# Side-chain replacements in a nanobody directed at an HGH1 homolog

The starting design was a 113-residue nanobody modelled against a largely helical surface of the protein HGH1 homolog from *Rhagoletis pomonella*. All structures and outcomes described here were computed, and none was measured.

Target sequence: MANAETSEDAHTATIKELITFMHPTQRLDLKAVALTHVLSLTGSEEGKKAILTLDDVLVALFNLTNDDNHTVAKDAILSLINLSAEGEGAIRVYETAKSLIPVRRYFYIFA

Starting design: QVQLVESGGGLVQPGRSLRLSCAASGYTVSSGFTAWYRQAPGKQRELVASIFRSGFIHYADSVKGRFTISRDNGKNTVYLQMNSLKPEDTAVYYCNVKGSDYWGQGTQVTVSS

Predicted starting complex, target first:
């Protein structure tokens, strides 16, 4: 039975769409929409799992933590905090941070 | 060439309803992201409601429970149903899509007694 795949497919399609909004140079309104939605997904176990299976979303979130708009940066940080609440998510978030940015300043946010 | 035409605005009393339409050409509303925005005098344009290609919908907190976004794929149109209108909803309303740099004229909504 493909019930789990159908639910994952629905989240995956939406998340792939949201990634296209999350470039640092994107229109602010599109970044805000994407982060509102991503943050909402981090409020459920299925949403968190869908995000954690897509490395591109974690990369996009990390890049937006330095956004010039403070609300965008805050929502990116909150999303990463929610994703790090469990051990597997914490490991994935740490591994993504280490692979992308040699600057260790981001680890203070999670300490 | 994407063109978006907003309509359905007007002057109404508080508590009344209006339905805005965003008619699209050169863009298929079922295949992409569409959102409604509003801009009151002297304020920045703000997001009101959005609908994604996937069908996911989001509302600004100030309109949640009162406004409903929908799309009619047969008419290639996105709607904003605005119920329980308040004076603070007074603004020019615009629709836009991902990938368009152009904003239309908008449609004026004025809520006043």
């Amino acid at each position: 039975m493909a019930n789990a795949e159908t639910s994952e497919d629905a989240h995956t399609a939406t998340i792939k769409e949201l990634i296209t909004f999350m470039h640092p140079t994107q229109r602010l309104d599109l970044k805000a929409v994407a982060l509102t939605h991503v943050l909402s997904l981090t409020g459920s176990e299925e949403g968190k799992k869908a995000i954690l299976t897509l490395d591109d979303v974690l990369v996009a979130l990390f890049n937006l933590t330095n956004d010039d708009n403070h609300t965008v940066a805050k929502d990116a940080i909150l999303s990463l905090i929610n994703l790090s609440a469990e051990g597997e998510g914490a490991i994935r978030v740490y591994e993504t941070a280490k692979s992308l940015i040699p600057v260790r300043r981001y680890f203070y946010i999670f300490a | 060439q994407v063109q978006l035409v907003e309509s359905g605005g007007g002057l109404v009393q508080p508590g009344r309803s209006l339905r805005l339409s965003c008619a699209a050409s050169g863009y298929t509303v079922s295949s992409g992201f569409t959102a409604w925005y509003r801009q009151a005098p002297g304020k920045q344009r703000e997001l009101v409601a959005s609908i994604f290609r996937s069908g996911f919908i989001h509302y600004a907190d100030s309109v949640k429970g009162r406004f409903t976004i929908s799309r009619d794929n047969g008419k290639n149109t996105v709607y904003l149903q605005m119920n329980s209108l308040k004076p603070e909803d007074t603004a020019v309303y615009y629709c836009n899509v991902k990938g368009s740099d152009y904003w239309g004229q908008g449609t004026q909504v004025t809520v006043s007694s």

Numbering is sequential along each chain, rather than by an antibody scheme. In CDR2, binder Phe52 lay against target Glu17, Leu18, Phe21 and Val33, while binder Arg53, Ser54, Phe56 and His58 met target Glu17, Thr14, His37 and Thr36, respectively. Phe33 of CDR1 covered target Phe21 and Leu30. Framework Tyr37 hydrogen-bonded to target Arg27 and Asp29, and CDR3 also reached Arg27.

Each variant was compared with the parent sequence, meaning the best design up to that point. Replacements always refer to the binder.

## 1. S50R

S50R was predicted to be strongly deleterious. Ser50 had only grazed target Val33, and with arginine the complex could not be modelled reliably. A long, charged side chain probably fitted poorly beside this nonpolar residue.

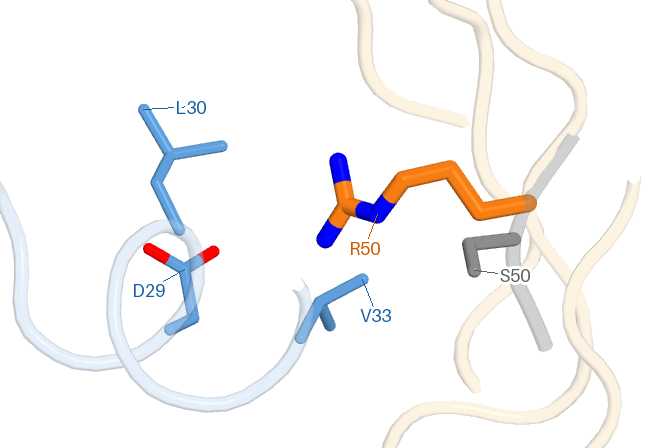
S50R near target Asp29, Leu30 and Val33, with the old side chain in gray, the new in orange and target residues in blue. Throughout, dashed lines are the polar contacts of just the one model drawn; the text goes by what most predictions agree on, which may be fewer bonds.

## 2. K98E

K98E was predicted to be neutral and was not retained. Lys98 in CDR3 had rested against target Thr20 and Phe21. Glutamate kept the Phe21 contact but brought its negative charge near target Glu17. Tolerance of this reversal suggested that charge mattered little here.

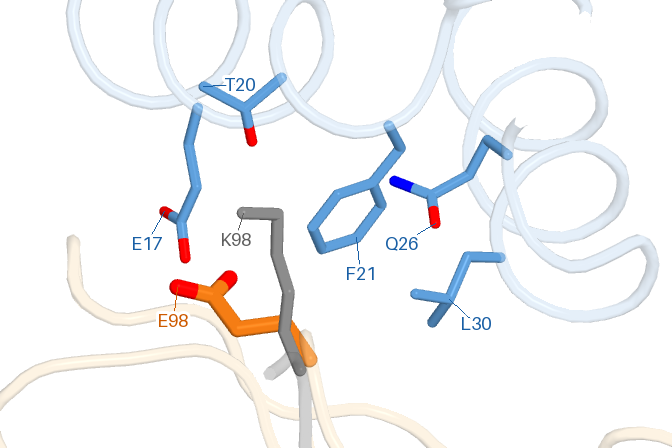
K98E with target Glu17, Thr20 and Phe21.

## 3. S54R

The predicted effect of S54R was negative. Ser54 had touched and hydrogen-bonded to target Thr14, whereas the variant had no dependable placement. Arginine may have been too long to replace a small hydroxyl group so close to the helix.

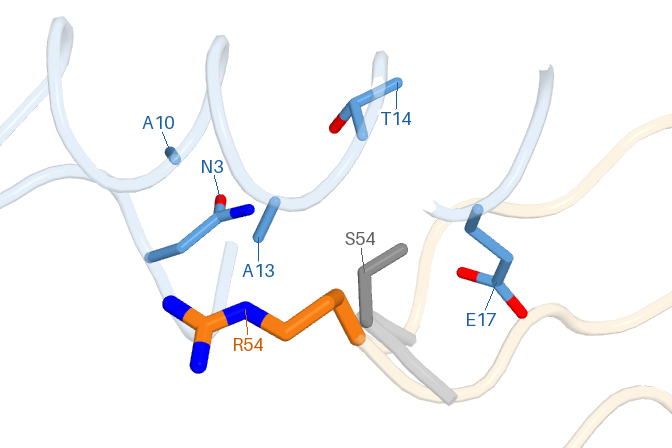
S54R with target Ala13, Thr14 and Glu17.

## 4. F56R

F56R was predicted to be deleterious. Phe56 had leaned on target His37, and the arginine variant yielded no trustworthy binding mode. A flexible cation was plausibly a poor substitute for a flat, nonpolar ring.

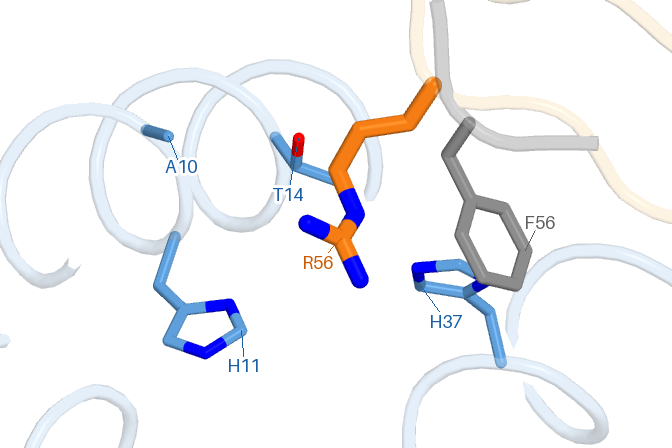
F56R with target Thr14 and His37.

## 5. F52A

For F52A, the predicted effect was strongly negative. Phe52 had bridged two target helices, touching Glu17, Leu18 and Phe21 on one and Val33 on the other. With alanine the docking became uncertain, presumably because a methyl group could not fill that space.

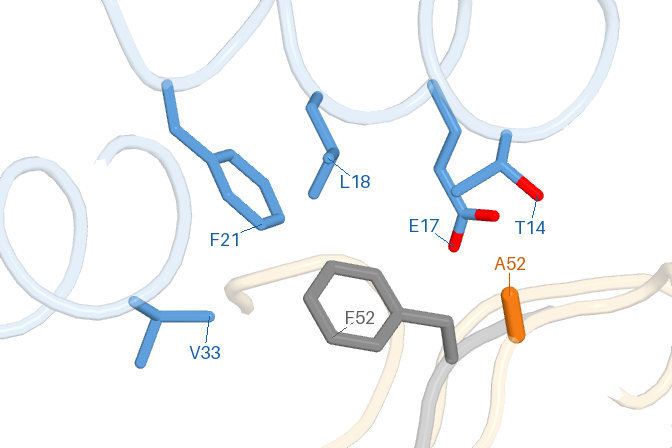
F52A with target Glu17, Leu18, Phe21 and Val33.

## 6. R53G+I57P

R53G+I57P was predicted to be beneficial and became the parent sequence. Gly53 preserved the backbone hydrogen bond to target Glu17, and neither Ile57 nor Pro57 made lasting contact with the target. Elsewhere, binder Phe52 reached target His37 and binder Gly99 gained a backbone hydrogen bond to target Arg27, while binder Lys98 left target Thr20 and Phe21. Glycine and proline both alter backbone preferences and may have reshaped CDR2, but their contributions could not be separated.

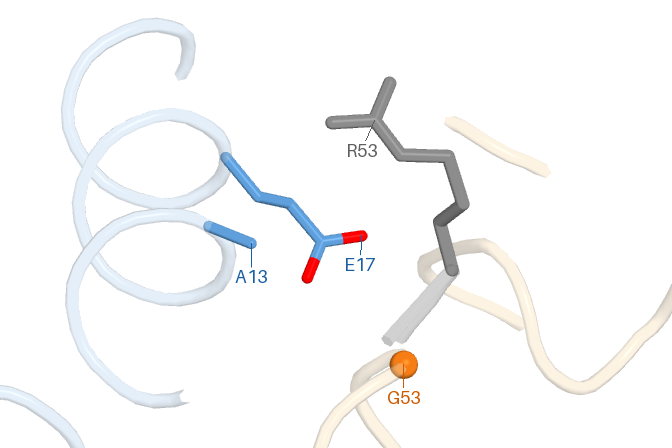
R53G with target Ala13 and Glu17.

## 7. G99L

G99L was predicted to be strongly deleterious. Gly99 had formed a backbone hydrogen bond to target Arg27, and leucine left the complex poorly defined. This approach of CDR3 may have required the compactness or backbone freedom of glycine.

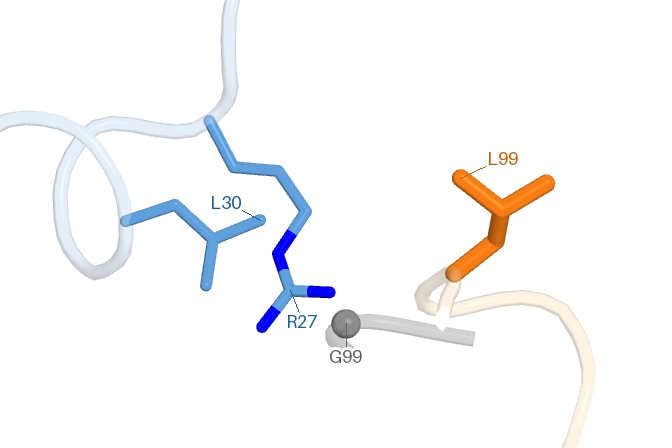
G99L with target Arg27 and Leu30.

## 8. H58T

The predicted effect of H58T was positive, and it joined R53G+I57P in the parent sequence. His58 had contacted target Val33 and Thr36, whereas Thr58 touched only Val33. The smaller residue may have let neighbouring side chains settle better, although the contacts alone did not explain the gain.

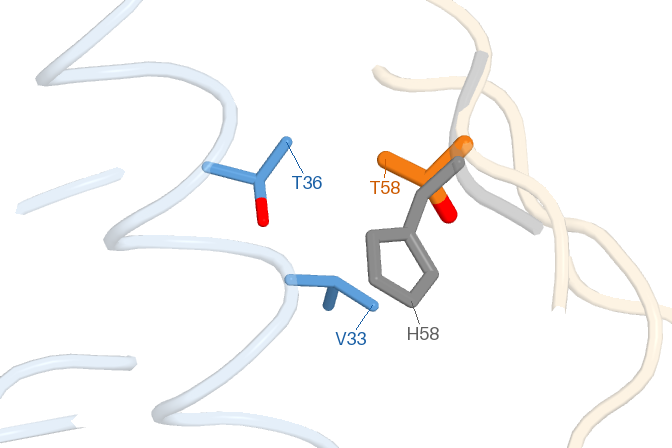
H58T with target Val33 and Thr36.

## 9. F52Y

F52Y was predicted to be strongly deleterious. In the parent, Phe52 sat among target Leu18, Phe21, Val33 and His37, but adding one hydroxyl group left no reliable arrangement. This largely nonpolar site probably lacked room or a hydrogen-bonding partner for it.

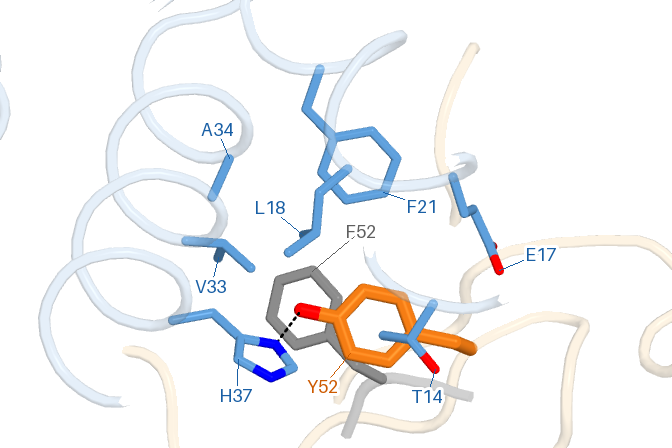
F52Y with target Leu18, Phe21, Val33 and His37.

## 10. F56N+T58Y

Together, F56N+T58Y had a strongly negative predicted effect. Phe56 had spanned target Thr36, His37 and Ser40, whereas Asn56 hydrogen-bonded to target Thr14. Position 58 exchanged target Val33 for Thr36. Binder Ser54 lost its contact with target Thr14 and its hydrogen bond to target His37, while binder Phe52 gained target Glu17. Either replacement could have been responsible.

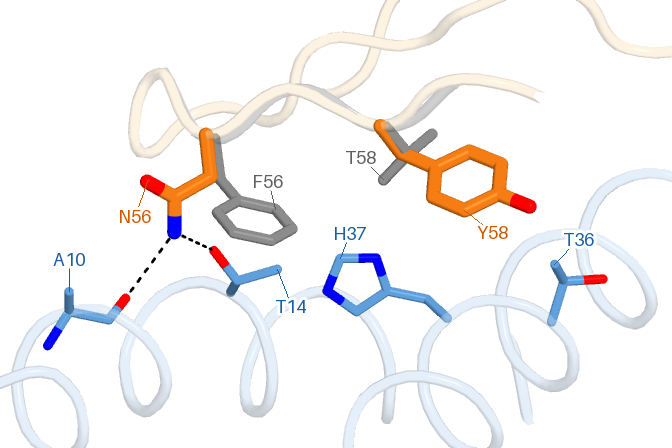
F56N+T58Y with target Thr14, Thr36 and His37, the old binder laid onto the new pose.

## 11. G99E

G99E was predicted to be strongly deleterious. Although glutamate might in principle pair with target Arg27, Glu99 made no persistent contact, and the glycine's backbone hydrogen bond disappeared. The binder shifted: its Val97 took up a backbone bond to Arg27, its Phe52 traded target His37 for Thr14 and Glu17, and its Ser54 lost both partners. As with leucine, an added side chain seemed poorly accommodated.

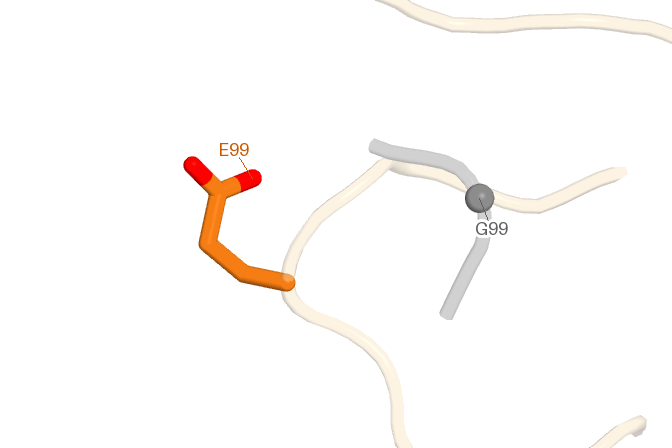
G99E, with the old binder laid onto the new pose and no target residue close enough to be drawn.

## 12. F56H

The predicted effect of F56H was strongly negative. His56 kept target His37 and reached Thr14, but gave up Thr36 and Ser40. Binder Phe52 likewise exchanged target Val33 and His37 for Thr14 and Glu17. A smaller, more polar ring apparently could not hold CDR2 against the target helix bearing His37.

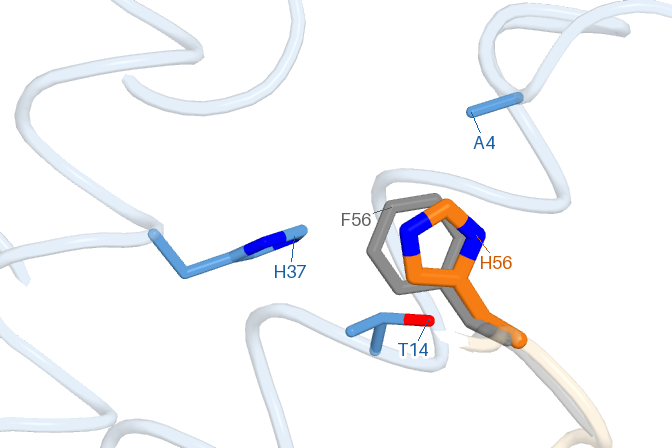
F56H with target Thr14 and His37, the old binder laid onto the new pose.

## 13. F56L

F56L was also predicted to be strongly deleterious. Leu56 touched only target Thr14, abandoning Thr36, His37 and Ser40. Binder Ser54 switched its hydrogen bond from target His37 to Thr14, and binder Thr58 lost target Val33. Hydrophobicity alone thus seemed insufficient without the broad face of phenylalanine.

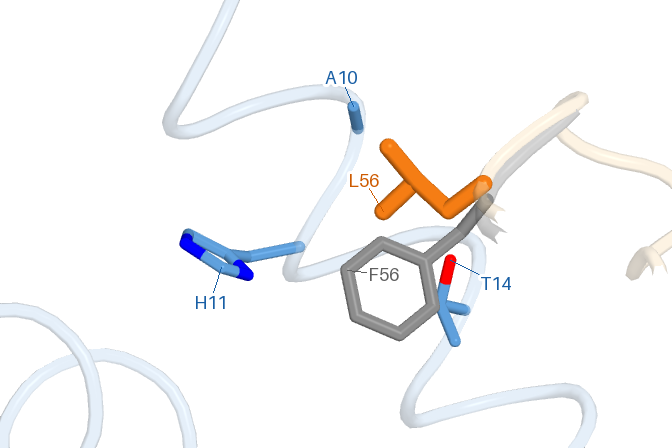
F56L with target Ala10, His11 and Thr14, the old binder laid onto the new pose.

## 14. F52Y+G53R

F52Y+G53R had a strongly negative predicted effect. In the parent, Phe52 occupied its site between the helices and Gly53 only brushed target Glu17. The variant could not be placed with confidence. Because F52Y alone had behaved similarly, the tyrosine was a sufficient explanation.

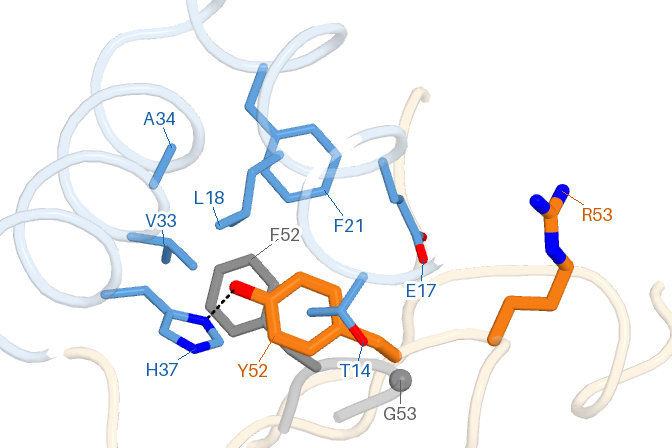
F52Y+G53R with target Glu17, Leu18, Phe21, Val33 and His37.

## 15. S54G

S54G was predicted to be strongly deleterious. Ser54 had touched target Thr14 and hydrogen-bonded to target His37, and glycine gave no well-defined complex. Loss of the hydroxyl group, added loop flexibility or both could have accounted for this.

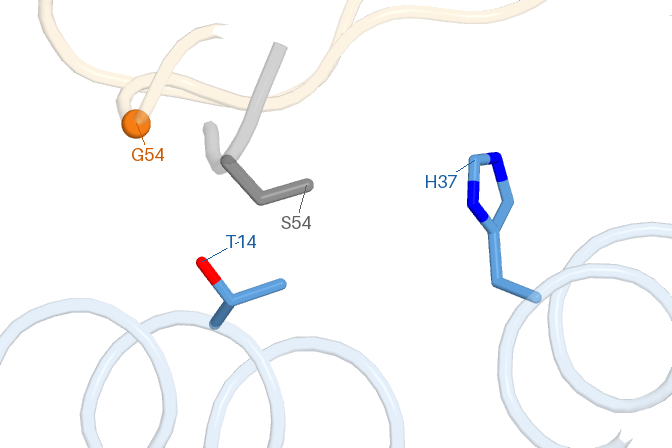
S54G with target Thr14 and His37.

## 16. F52L

For F52L, the predicted effect was strongly negative. Leucine replaced the ring lying among target Leu18, Phe21, Val33 and His37, and no convincing binding mode remained. Taken with alanine and tyrosine, this suggested a site closely matched to the size and shape of phenylalanine.

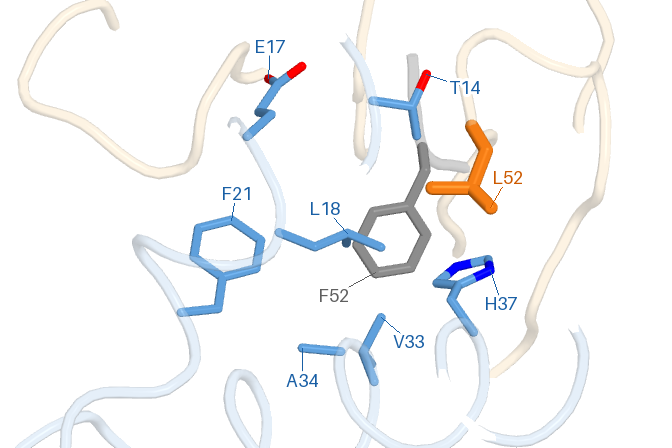
F52L with target Leu18, Phe21, Val33 and His37.

## 17. G53R

G53R was predicted to be beneficial and was retained. Where Gly53 had only skimmed target Glu17, Arg53 made a backbone hydrogen bond to it and lay against target Ala13. Binder Tyr37 and Phe52 gained contacts with target Asp29 and Glu17, respectively. Since this restored the original residue, the earlier gain from R53G+I57P may have come from the proline, though I57P was never tested alone.

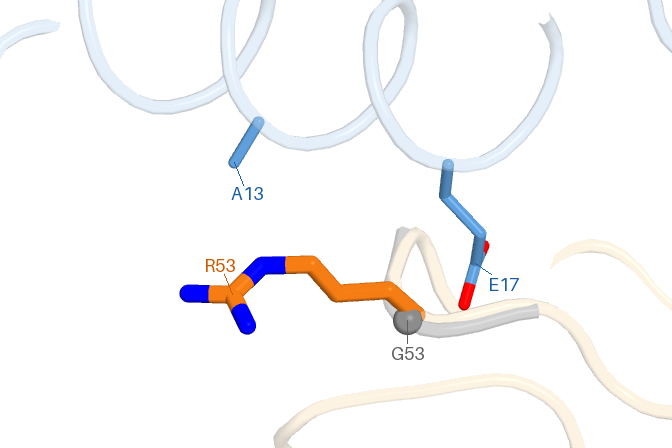
G53R with target Ala13 and Glu17.

## The resulting design and the preferences of the target

The last variant was the best overall and differed from the start only by I57P+H58T. Its interface was modelled with confidence, and its predicted binding was much improved over the starting design.

Final design: QVQLVESGGGLVQPGRSLRLSCAASGYTVSSGFTAWYRQAPGKQRELVASIFRSGFPTYADSVKGRFTISRDNGKNTVYLQMNSLKPEDTAVYYCNVKGSDYWGQGTQVTVSS

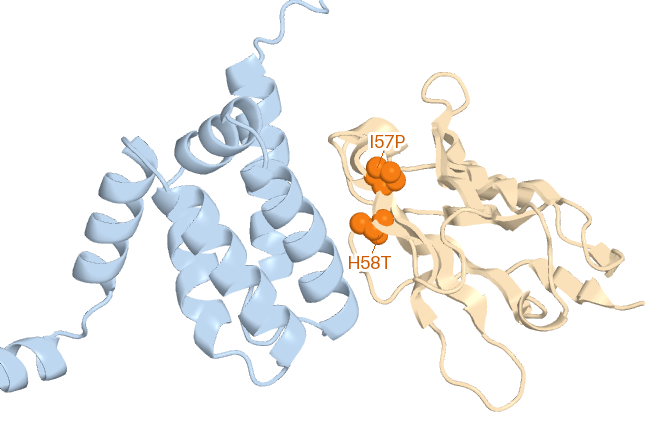
The final complex, with the target in pale blue, the binder in pale orange and side chains differing from the start as orange spheres.

The predictions favored two phenylalanines in CDR2: Phe52 between the helices, among target Leu18, Phe21, Val33, Ala34 and His37, and Phe56 across target Thr36, His37 and Ser40. Around them, they favored a small hydrogen-bonding serine at binder position 54, arginine over glycine at 53, and the compact Thr58 beside target Val33, accompanied by Pro57. In CDR3, glycine was preferred at 99 for the backbone bond to target Arg27, whereas 98 tolerated either charge in the starting design. Binder Phe33, against target Phe21, Leu30 and Val33, and binder Tyr37, bonded to target Arg27 and Asp29, completed the interface but were never varied.

The predictions argued against arginine at binder positions 50, 54 and 56, glycine at 54, and leucine or glutamate at 99. They also disfavored every substitute tried for Phe52 and Phe56, including those that were chemically conservative.